# Side-chain recognition between a minibinder and a serine kinase

Target serine kinase: MEKIQCPGSVVSGLIELITVGLTNDKIQDAAAVLSAVRVLRPDLKALDTFDAWISIKRGNYVEGARLLRELEGDAGSKPLCKALYACCLFAMGDQSWHGIADGLIEEDADADAVALVKALSGRKTPTAAPAEAPAESSAPMEVPNSQYLRA

Starting minibinder: SPIKEAKNAAKDLIDSLGSIEEIDEFLAKAAKFLGMKSKSLKKYLKYLDLAENGEPDKYDEDEDEDIEVSDEFVLKIFLFFLDDIIFSFFN

Modelled complex:
Amino acid sequence: MEKIQCPGSVVSGLIELITVGLTNDKIQDAAAVLSAVRVLRPDLKALDTFDAWISIKRGNYVEGARLLRELEGDAGSKPLCKALYACCLFAMGDQSWHGIADGLIEEDADADAVALVKALSGRKTPTAAPAEAPAESSAPMEVPNSQYLRA
Amino acid sequence: SPIKEAKNAAKDLIDSLGSIEEIDEFLAKAAKFLGMKSKSLKKYLKYLDLAENGEPDKYDEDEDEDIEVSDEFVLKIFLFFLDDIIFSFFN
Repeated sequence: MEKIQCPGSVVSGLIELITVGLTNDKIQDAAAVLSAVRVLRPDLKALDTFDAWISIKRGNYVEGARLLRELEGDAGSKPLCKALYACCLFAMGDQSWHGIADGLIEEDADADAVALVKALSGRKTPTAAPAEAPAESSAPMEVPNSQYLRA
Repeated sequence: SPIKEAKNAAKDLIDSLGSIEEIDEFLAKAAKFLGMKSKSLKKYLKYLDLAENGEPDKYDEDEDEDIEVSDEFVLKIFLFFLDDIIFSFFN
């Protein structure tokens, strides 16, 4: 299928417009722009990250996880896709996100992916990676100090 | 046509957002993050108008960098919104 002639700067601008739309909760209008960009550049697999974001904004974390898992093999940044996949599992209450998050932190190949999974615990301190940071599901772990750990 | 669909979708979203000037400010920040020249939404809409009317050659690309939009480039755009993505997961 032939690519439609459209300057890369115009395509980039449309993708940036999608992000403005999603940030401002204009989900349906942003999805329409995304659909148009896919026709202009059908070879851009990473656009599936925006479909995953849309699914997440709609509360469909299962679909978001599915899309991100399919991207892992083809996307340019596997650590970021794994991190977002872990975020979907977290939102679903699926405890297996911990294993993915621990792997990303240990590998430390992508600082943005590591930052994302650390934010899931509500803590970004580098000191307490394994012992003080991890929360069980739905545990009250917003507090950073230990004085709140008594019964 | 694909160009017409892109133009209509972009215009609908811009209308929803309400301010082309605020969108242009965001685009300028994104261009700086991406290491690109600052851009104007009006230029993108101008291209789409010209291309829809069968005149894409009248678009002056000399002002713009010739950019390859790759999967890695798309992911960089996604990273620019990392804080908002995180916020979406917790709300």

The site is largely helical. The binder's first three helices lie against the target's Ile4 to Val39, while its fourth reaches a hydrophobic surface including the target's Phe50, Trp53, Leu84 and Leu116. All structures and outcomes here are computed predictions rather than measurements.

Each candidate is compared with the reference, the best design so far, and its mutations carry forward only if it becomes the reference. Mutated residues are always the binder's.

## Tyr44Phe, Phe73Val

With phenylalanine in place of Tyr44 and valine in place of Phe73, the binder is predicted to bind about equally well. Position 44, in helix 3, keeps the target's Gly13 but releases Val10. Position 73, in helix 4, gives up the target's Ser12, which the binder's Val69 picks up, perhaps in compensation. The starting design remains the reference.

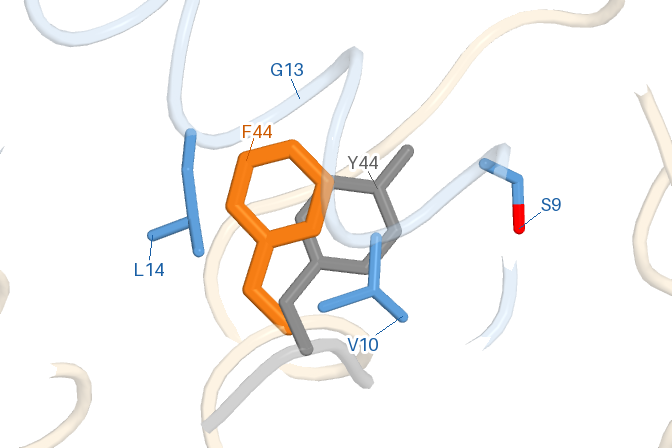
Tyr44Phe near the target's Val10 and Gly13, with the old side chain gray, the new orange and target residues blue. Here and below, any dashes link polar atoms that lie close in one sampled model; the text follows the consensus of the predictions, so the two can differ.

## Tyr44Arg, Leu75Tyr

Grafting on arginine in place of Tyr44 and tyrosine in place of Leu75 improves the predicted grip. Arg44 exchanges ring packing for a salt bridge to the target's Glu16 and hydrogen bonds to Ser12 and the Ser9 backbone, a polar patch suited to a long, charged donor. Tyr75, in helix 4, keeps the target's Ala46 and trades Ser77 for Thr49 and Ala75. Either may supply the gain, and this candidate becomes the reference.

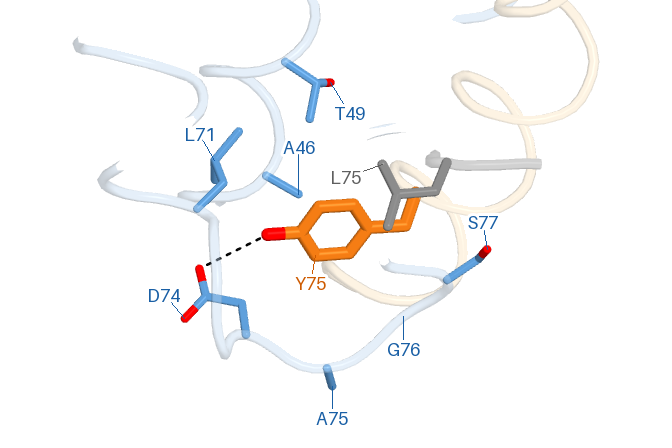
Leu75Tyr beside the target's Ala46, Thr49 and Ala75.

## Glu5Asp, Leu41Met, Tyr47Asp, Tyr75His

Aspartate in place of Glu5 and Tyr47, methionine in place of Leu41 and histidine in place of Tyr75 render the modelled binder far less potent. In helix 3, Asp47 forfeits tyrosine's hydrogen bond to the target's Gln5 backbone and its packing on Cys6 and Pro7, while Met41 releases Gly13. His75 leaves the target's Ala46 and Thr49. Lost aromatic coverage is a plausible cause.

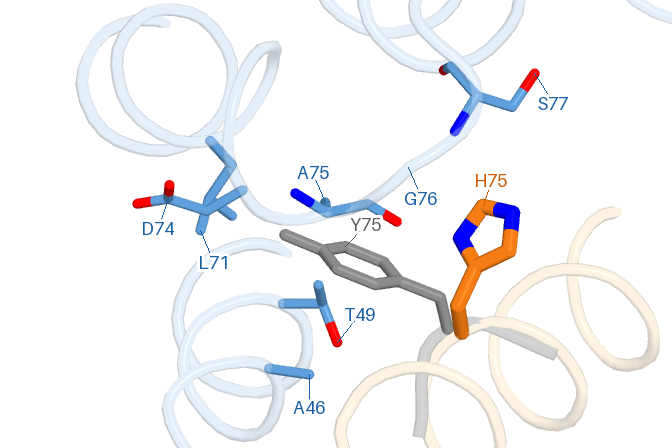
Tyr75His near the target's Ala46, Thr49 and Ser77.

## Phe26Gln, Val74Ile, Leu79Phe, Phe89Ile

With glutamine in place of Phe26, isoleucine in place of Val74 and Phe89, and phenylalanine in place of Leu79, binding is expected to increase. In helix 4, the larger Ile74 adds the target's Ile15, and Phe79 spreads from Leu80 onto Lys78 and Cys81. This fuller packing may outweigh what is surrendered: Gln26 only grazes the target's Val20, and Ile89 releases Cys87 and Ala91. This candidate becomes the reference.

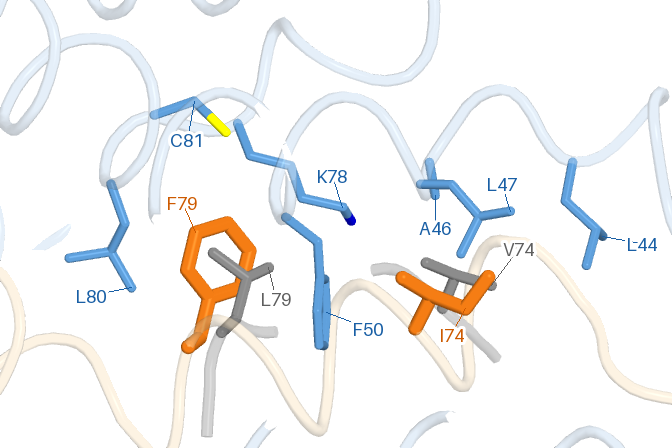
Val74Ile and Leu79Phe among the target's Leu44, Phe50, Lys78 and Leu80.

## Leu41Ile, Glu68Asp, Tyr75Leu, Ile89Phe

Isoleucine in place of Leu41, aspartate in place of Glu68, leucine in place of Tyr75 and phenylalanine in place of Ile89 are predicted to reduce affinity. The shorter Asp68, in a loop, loses the salt bridge to the target's Arg41. Ile41 releases the target's Leu17, and Leu75 its Thr49 and Lys78. Phe89 adds the target's Leu84 and Cys87, apparently too little compensation.

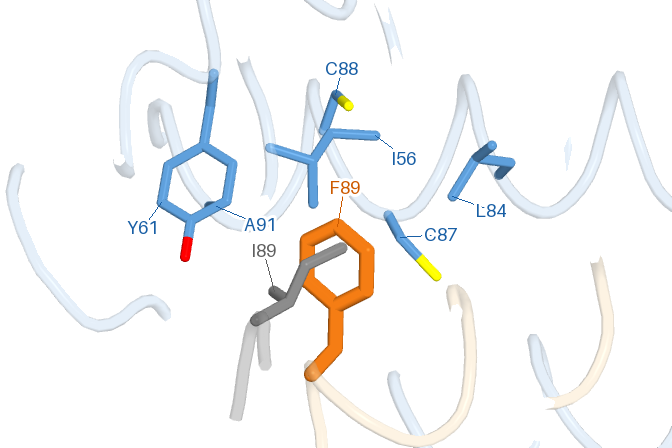
Ile89Phe near the target's Ile56, Tyr61 and Cys87.

## Leu13Phe, Ile14Leu, Leu27Asn, Ile85Val

With phenylalanine in place of Leu13, leucine in place of Ile14, asparagine in place of Leu27 and valine in place of Ile85, the binder is predicted to bind far worse. In helix 1, Phe13 gains the target's Val20 but loses Ala30 and Val33, suggesting a poor fit for the ring. Positions 14, 27 and 85 slip from the target's Leu17, Val20 and Ile56, respectively.

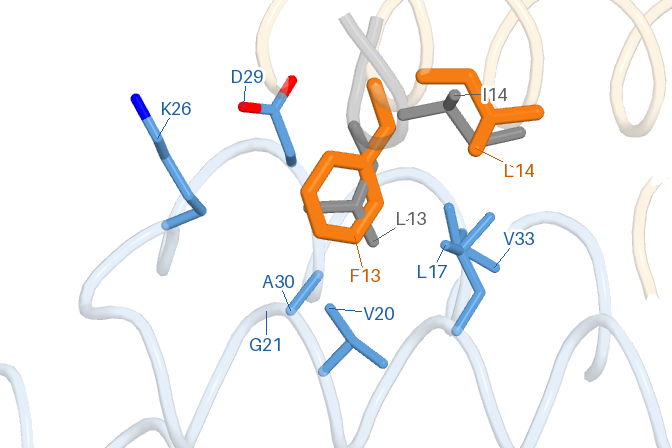
Leu13Phe and Ile14Leu near the target's Leu17, Ala30 and Val33.

## Arg44Lys, Phe78Tyr

Introducing lysine in place of Arg44 and tyrosine in place of Phe78 loosens the predicted grip. Lysine keeps the salt bridge to the target's Glu16 but not the hydrogen bonds to Ser9 and Ser12, so charge alone may be insufficient. Tyr78, in helix 4, gains a hydrogen bond to the target's Thr49 backbone, though burying a hydroxyl can carry its own cost.

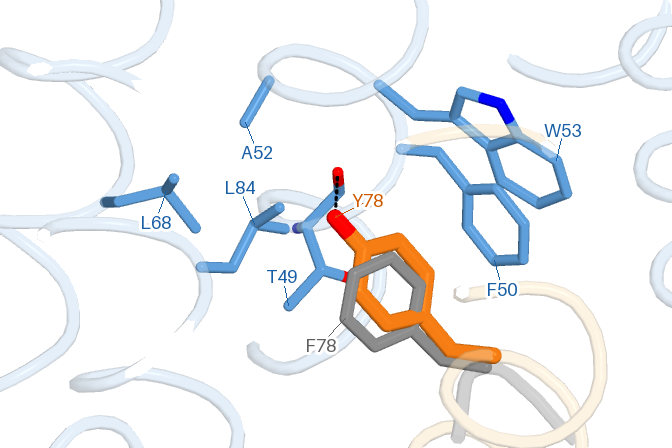
Phe78Tyr beside the target's Thr49, Phe50 and Trp53.

## Ile14Trp, Ile86His

Tryptophan in place of Ile14 and histidine in place of Ile86 make the modelled binder less potent. Despite its bulk, Trp14 only brushes the target's Leu17, against which isoleucine packs. His86, in helix 4, keeps the target's Leu116 and adds Cys87, but its polar ring may suit these hydrophobic neighbors poorly.

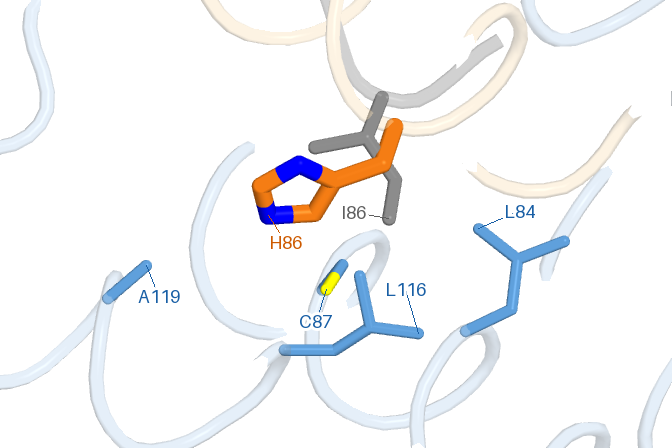
Ile86His near the target's Cys87 and Leu116.

## Ala10Gly, Leu48Gly, Phe78Leu, Phe90Val

With glycine in place of Ala10 and Leu48, leucine in place of Phe78 and valine in place of Phe90, binding is expected to fall sharply. Every side chain shrinks. Gly48 abandons the target's Val10, Leu78 trades its Thr49 and Leu84 for Leu80, and Val90 loses its Phe90 and Leu120. The glycines may also destabilize helices 1 and 3.

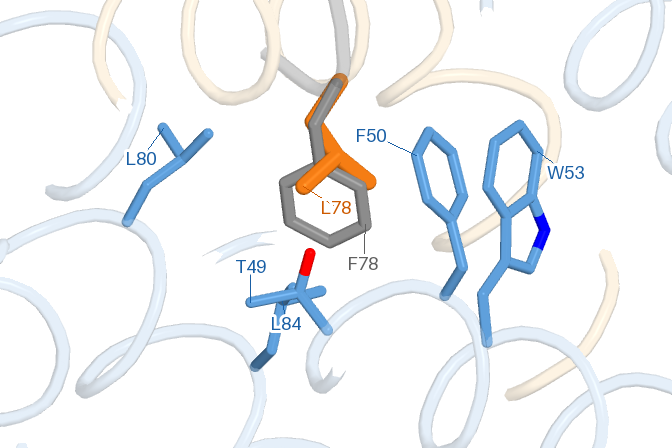
Phe78Leu among the target's Thr49, Trp53 and Leu84.

## Glu5Lys, Phe78Leu

Lysine in place of Glu5 and leucine in place of Phe78 are predicted to lower affinity. Position 5, previously peripheral in helix 1, gains a hydrogen bond to the target's Ser35. Leu78 keeps the target's Trp53 and adds Phe50 but again misses Leu84, hinting that the ring spans this pocket better.

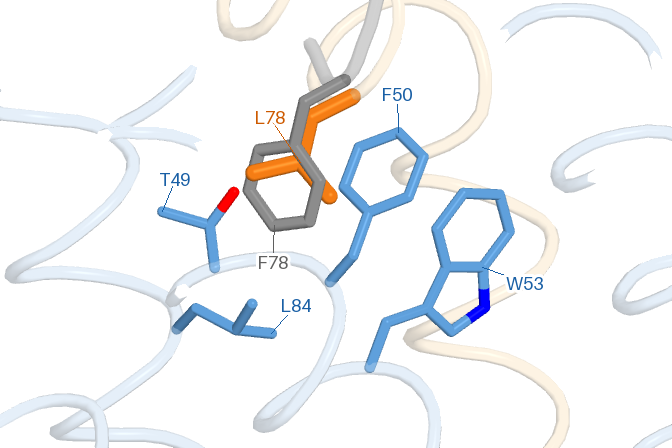
Phe78Leu with the target's Phe50, Trp53 and Leu84.

## Glu5Ala, Leu45Val, Glu68Ile, Ile86Thr

With alanine in place of Glu5, valine in place of Leu45, isoleucine in place of Glu68 and threonine in place of Ile86, predicted binding is much worse. Ile68 cannot pair with the target's Arg41, and Val45, in helix 3, scarcely reaches its Leu14. Thr86 still meets the target's Leu116, but with less hydrophobic surface. These losses probably accumulate.

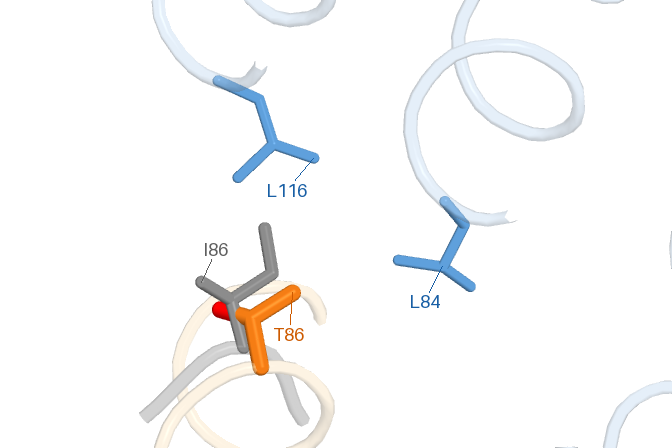
Ile86Thr near the target's Leu84 and Leu116.

## Ser16Ala, Leu27Phe, Glu72Arg, Phe81Leu

Grafting on alanine in place of Ser16, phenylalanine in place of Leu27, arginine in place of Glu72 and leucine in place of Phe81 greatly weakens the predicted grip. Ala16, in helix 1, lacks the hydroxyl that bonds to the target's Asp29. In helix 4, charge reversal at position 72 ends the salt bridge to the target's Lys78, and Leu81 loses its Thr23. Phe27 keeps leucine's partners, so the other mutations are likelier causes.

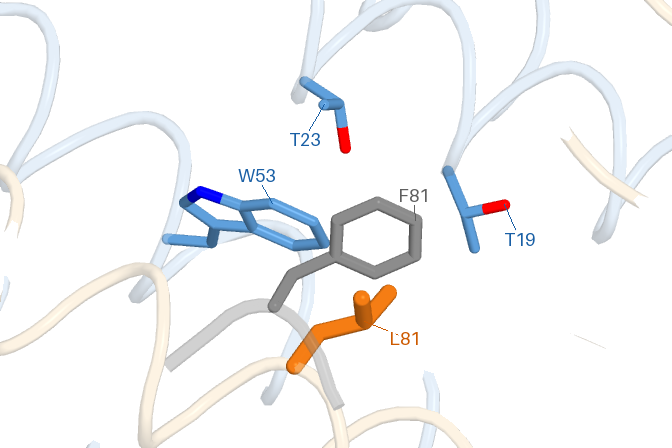
Phe81Leu beside the target's Thr19, Thr23 and Trp53.

## Ile3Lys, Leu17Gly, Asp66Pro, Ile85Gln

Lysine in place of Ile3, glycine in place of Leu17, proline in place of Asp66 and glutamine in place of Ile85 render the modelled binder far less potent. Gly17 loses all of helix 1's packing from that position on the target's Val20, Gly21, Asn24 and Lys26. Pro66 drops the loop's hydrogen bonds to the target's Gly8 and Ser9 backbone, and Gln85 leaves its Ile56 and Leu84. The binder shifts position, perhaps for want of these anchors.

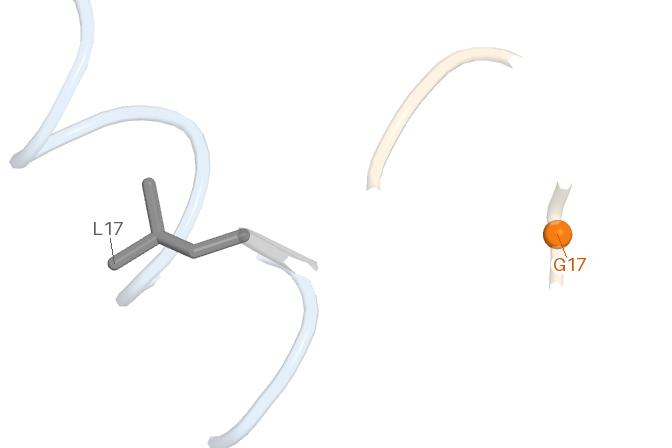
Leu17Gly, with the old binder overlaid on the new pose and no target residue near enough to draw.

## Leu17His, Arg44Lys, Phe79Met, Phe90Leu

With histidine in place of Leu17, lysine in place of Arg44, methionine in place of Phe79 and leucine in place of Phe90, binding is expected to decrease. Lys44 again keeps the salt bridge without the hydrogen bonds, and His17 releases the target's Gly21 and Lys26. Met79 and Leu90 retain little contact, suggesting that rings reach these patches better.

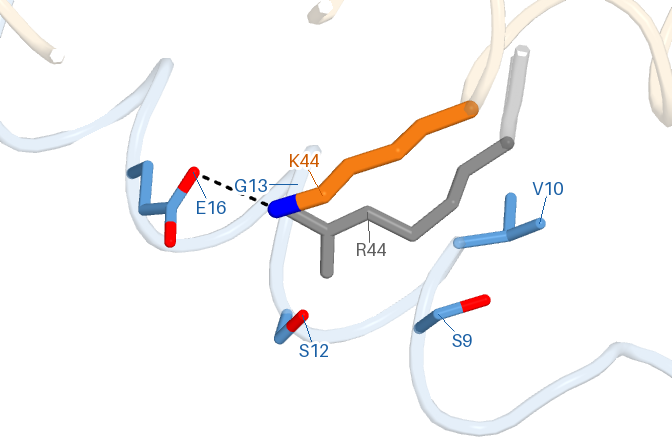
Arg44Lys near the target's Ser9, Ser12 and Glu16.

## Leu13Ala, Leu45Lys, Tyr75Ser, Leu82Phe

Alanine in place of Leu13, lysine in place of Leu45, serine in place of Tyr75 and phenylalanine in place of Leu82 are predicted to reduce affinity severely. Ala13 and Ser75 appear too short to fill the spaces they inherit, and charged Lys45 leaves the target's hydrophobic Leu14. Phe82 merely preserves packing on the target's Leu80, Leu84 and Leu116.

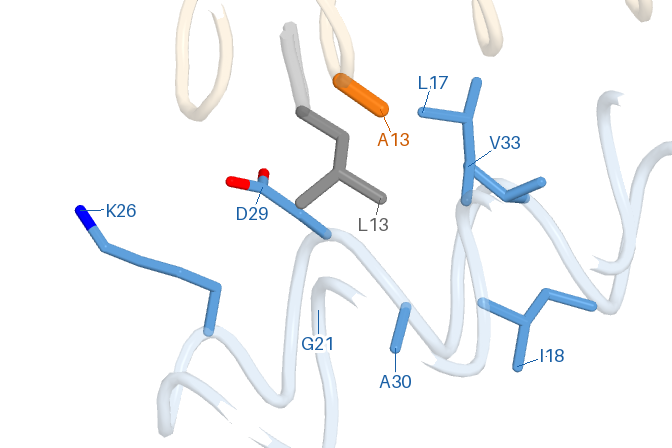
Leu13Ala near the target's Leu17, Ala30 and Val33.

## Ser16Met, Leu17His, Leu48Lys, Asp84Gln

With methionine in place of Ser16, histidine in place of Leu17, lysine in place of Leu48 and glutamine in place of Asp84, the binder is predicted to bind far worse. Met16 loses the hydrogen bond to the target's Asp29, His17 retains only its Val20, Lys48 leaves its Val10, and Gln84 hardly meets its Thr23. The binder shifts, bringing its Asp12 near the target's Asp29, a probable repulsion.

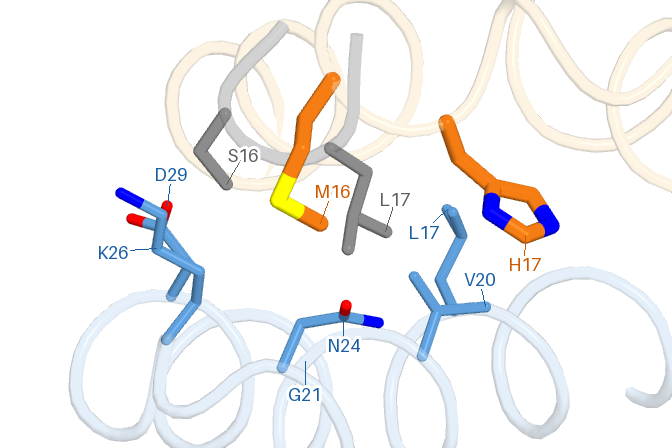
Leu17His and Ser16Met near the target's Val20, Lys26 and Asp29.

## Leu45Phe, Ile89Arg

Introducing phenylalanine in place of Leu45 and arginine in place of Ile89 loosens the predicted grip. Phe45 extends from the target's Leu14 onto Gly13 and Leu17. Arg89 trades the target's Tyr61 for a hydrogen bond to its Ile56 backbone and packing on its like-charged Lys57. The contacts do not clearly explain the decline.

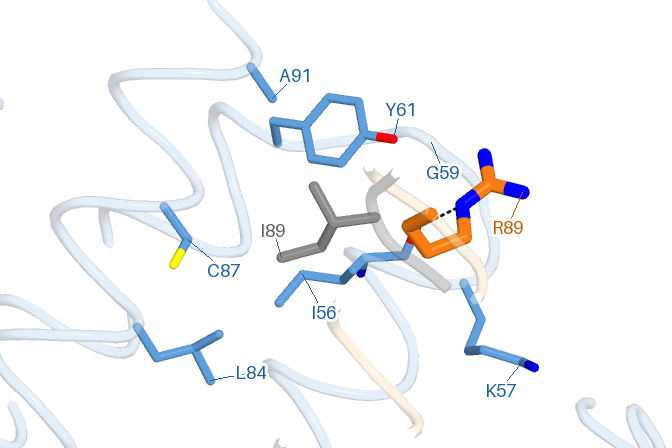
Ile89Arg near the target's Ile56, Lys57 and Tyr61.

## Leu13Ile, Phe79Met

Isoleucine in place of Leu13 and methionine in place of Phe79 leave the modelled binder far less potent. Ile13 loses the target's Lys26 and Ala30, the binder's neighboring Ile14 and Leu17 also lose packing, and Met79 releases the target's Cys81. Met79 appears earlier in a milder decline, so isoleucine's branching near the backbone is the likelier cause, though it is not tested alone.

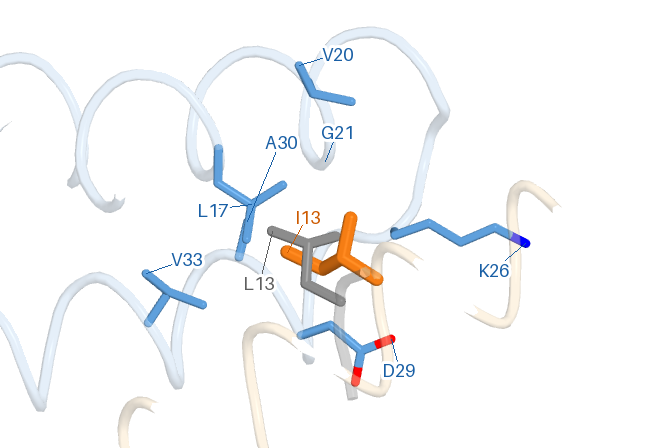
Leu13Ile among the target's Leu17, Lys26 and Ala30.

## What the target asks of a binder

The best design is the fourth candidate, predicted to bind far better than the start. It carries Gln26, Arg44, Ile74, Tyr75, Phe79 and Ile89.

Final sequence: SPIKEAKNAAKDLIDSLGSIEEIDEQLAKAAKFLGMKSKSLKKRLKYLDLAENGEPDKYDEDEDEDIEVSDEFIYKIFFFFLDDIIFSIFN

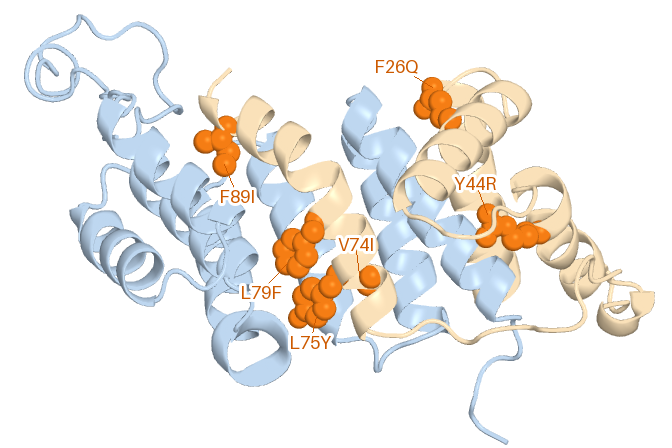
The final complex, with the target pale blue, the binder pale orange and side chains that differ from the start as orange spheres.

Because the mutations come in groups, preferences at single positions are inferences. In helix 1, the predictions favor leucine at positions 13 and 17, covering the target's Leu17 to Val33. In helix 3, they favor Tyr47 against the target's Pro7, flanked by leucines at 45 and 48. Along helix 4, they favor aromatic rings at 75, 78, 79, 81 and 90 and isoleucine at 74, 85, 86 and 89, covering the hydrophobic surface around the target's Trp53 and Leu84.

The favored polar residues have specific partners: the binder's Arg44 meets the target's Ser9, Ser12 and Glu16, while its Ser16, Glu68 and Glu72 meet the target's Asp29, Arg41 and Lys78, respectively. The predictions disfavor breaking these pairs, reshaping Leu13, and replacing hydrophobic anchors with glycine or with small, polar or charged side chains.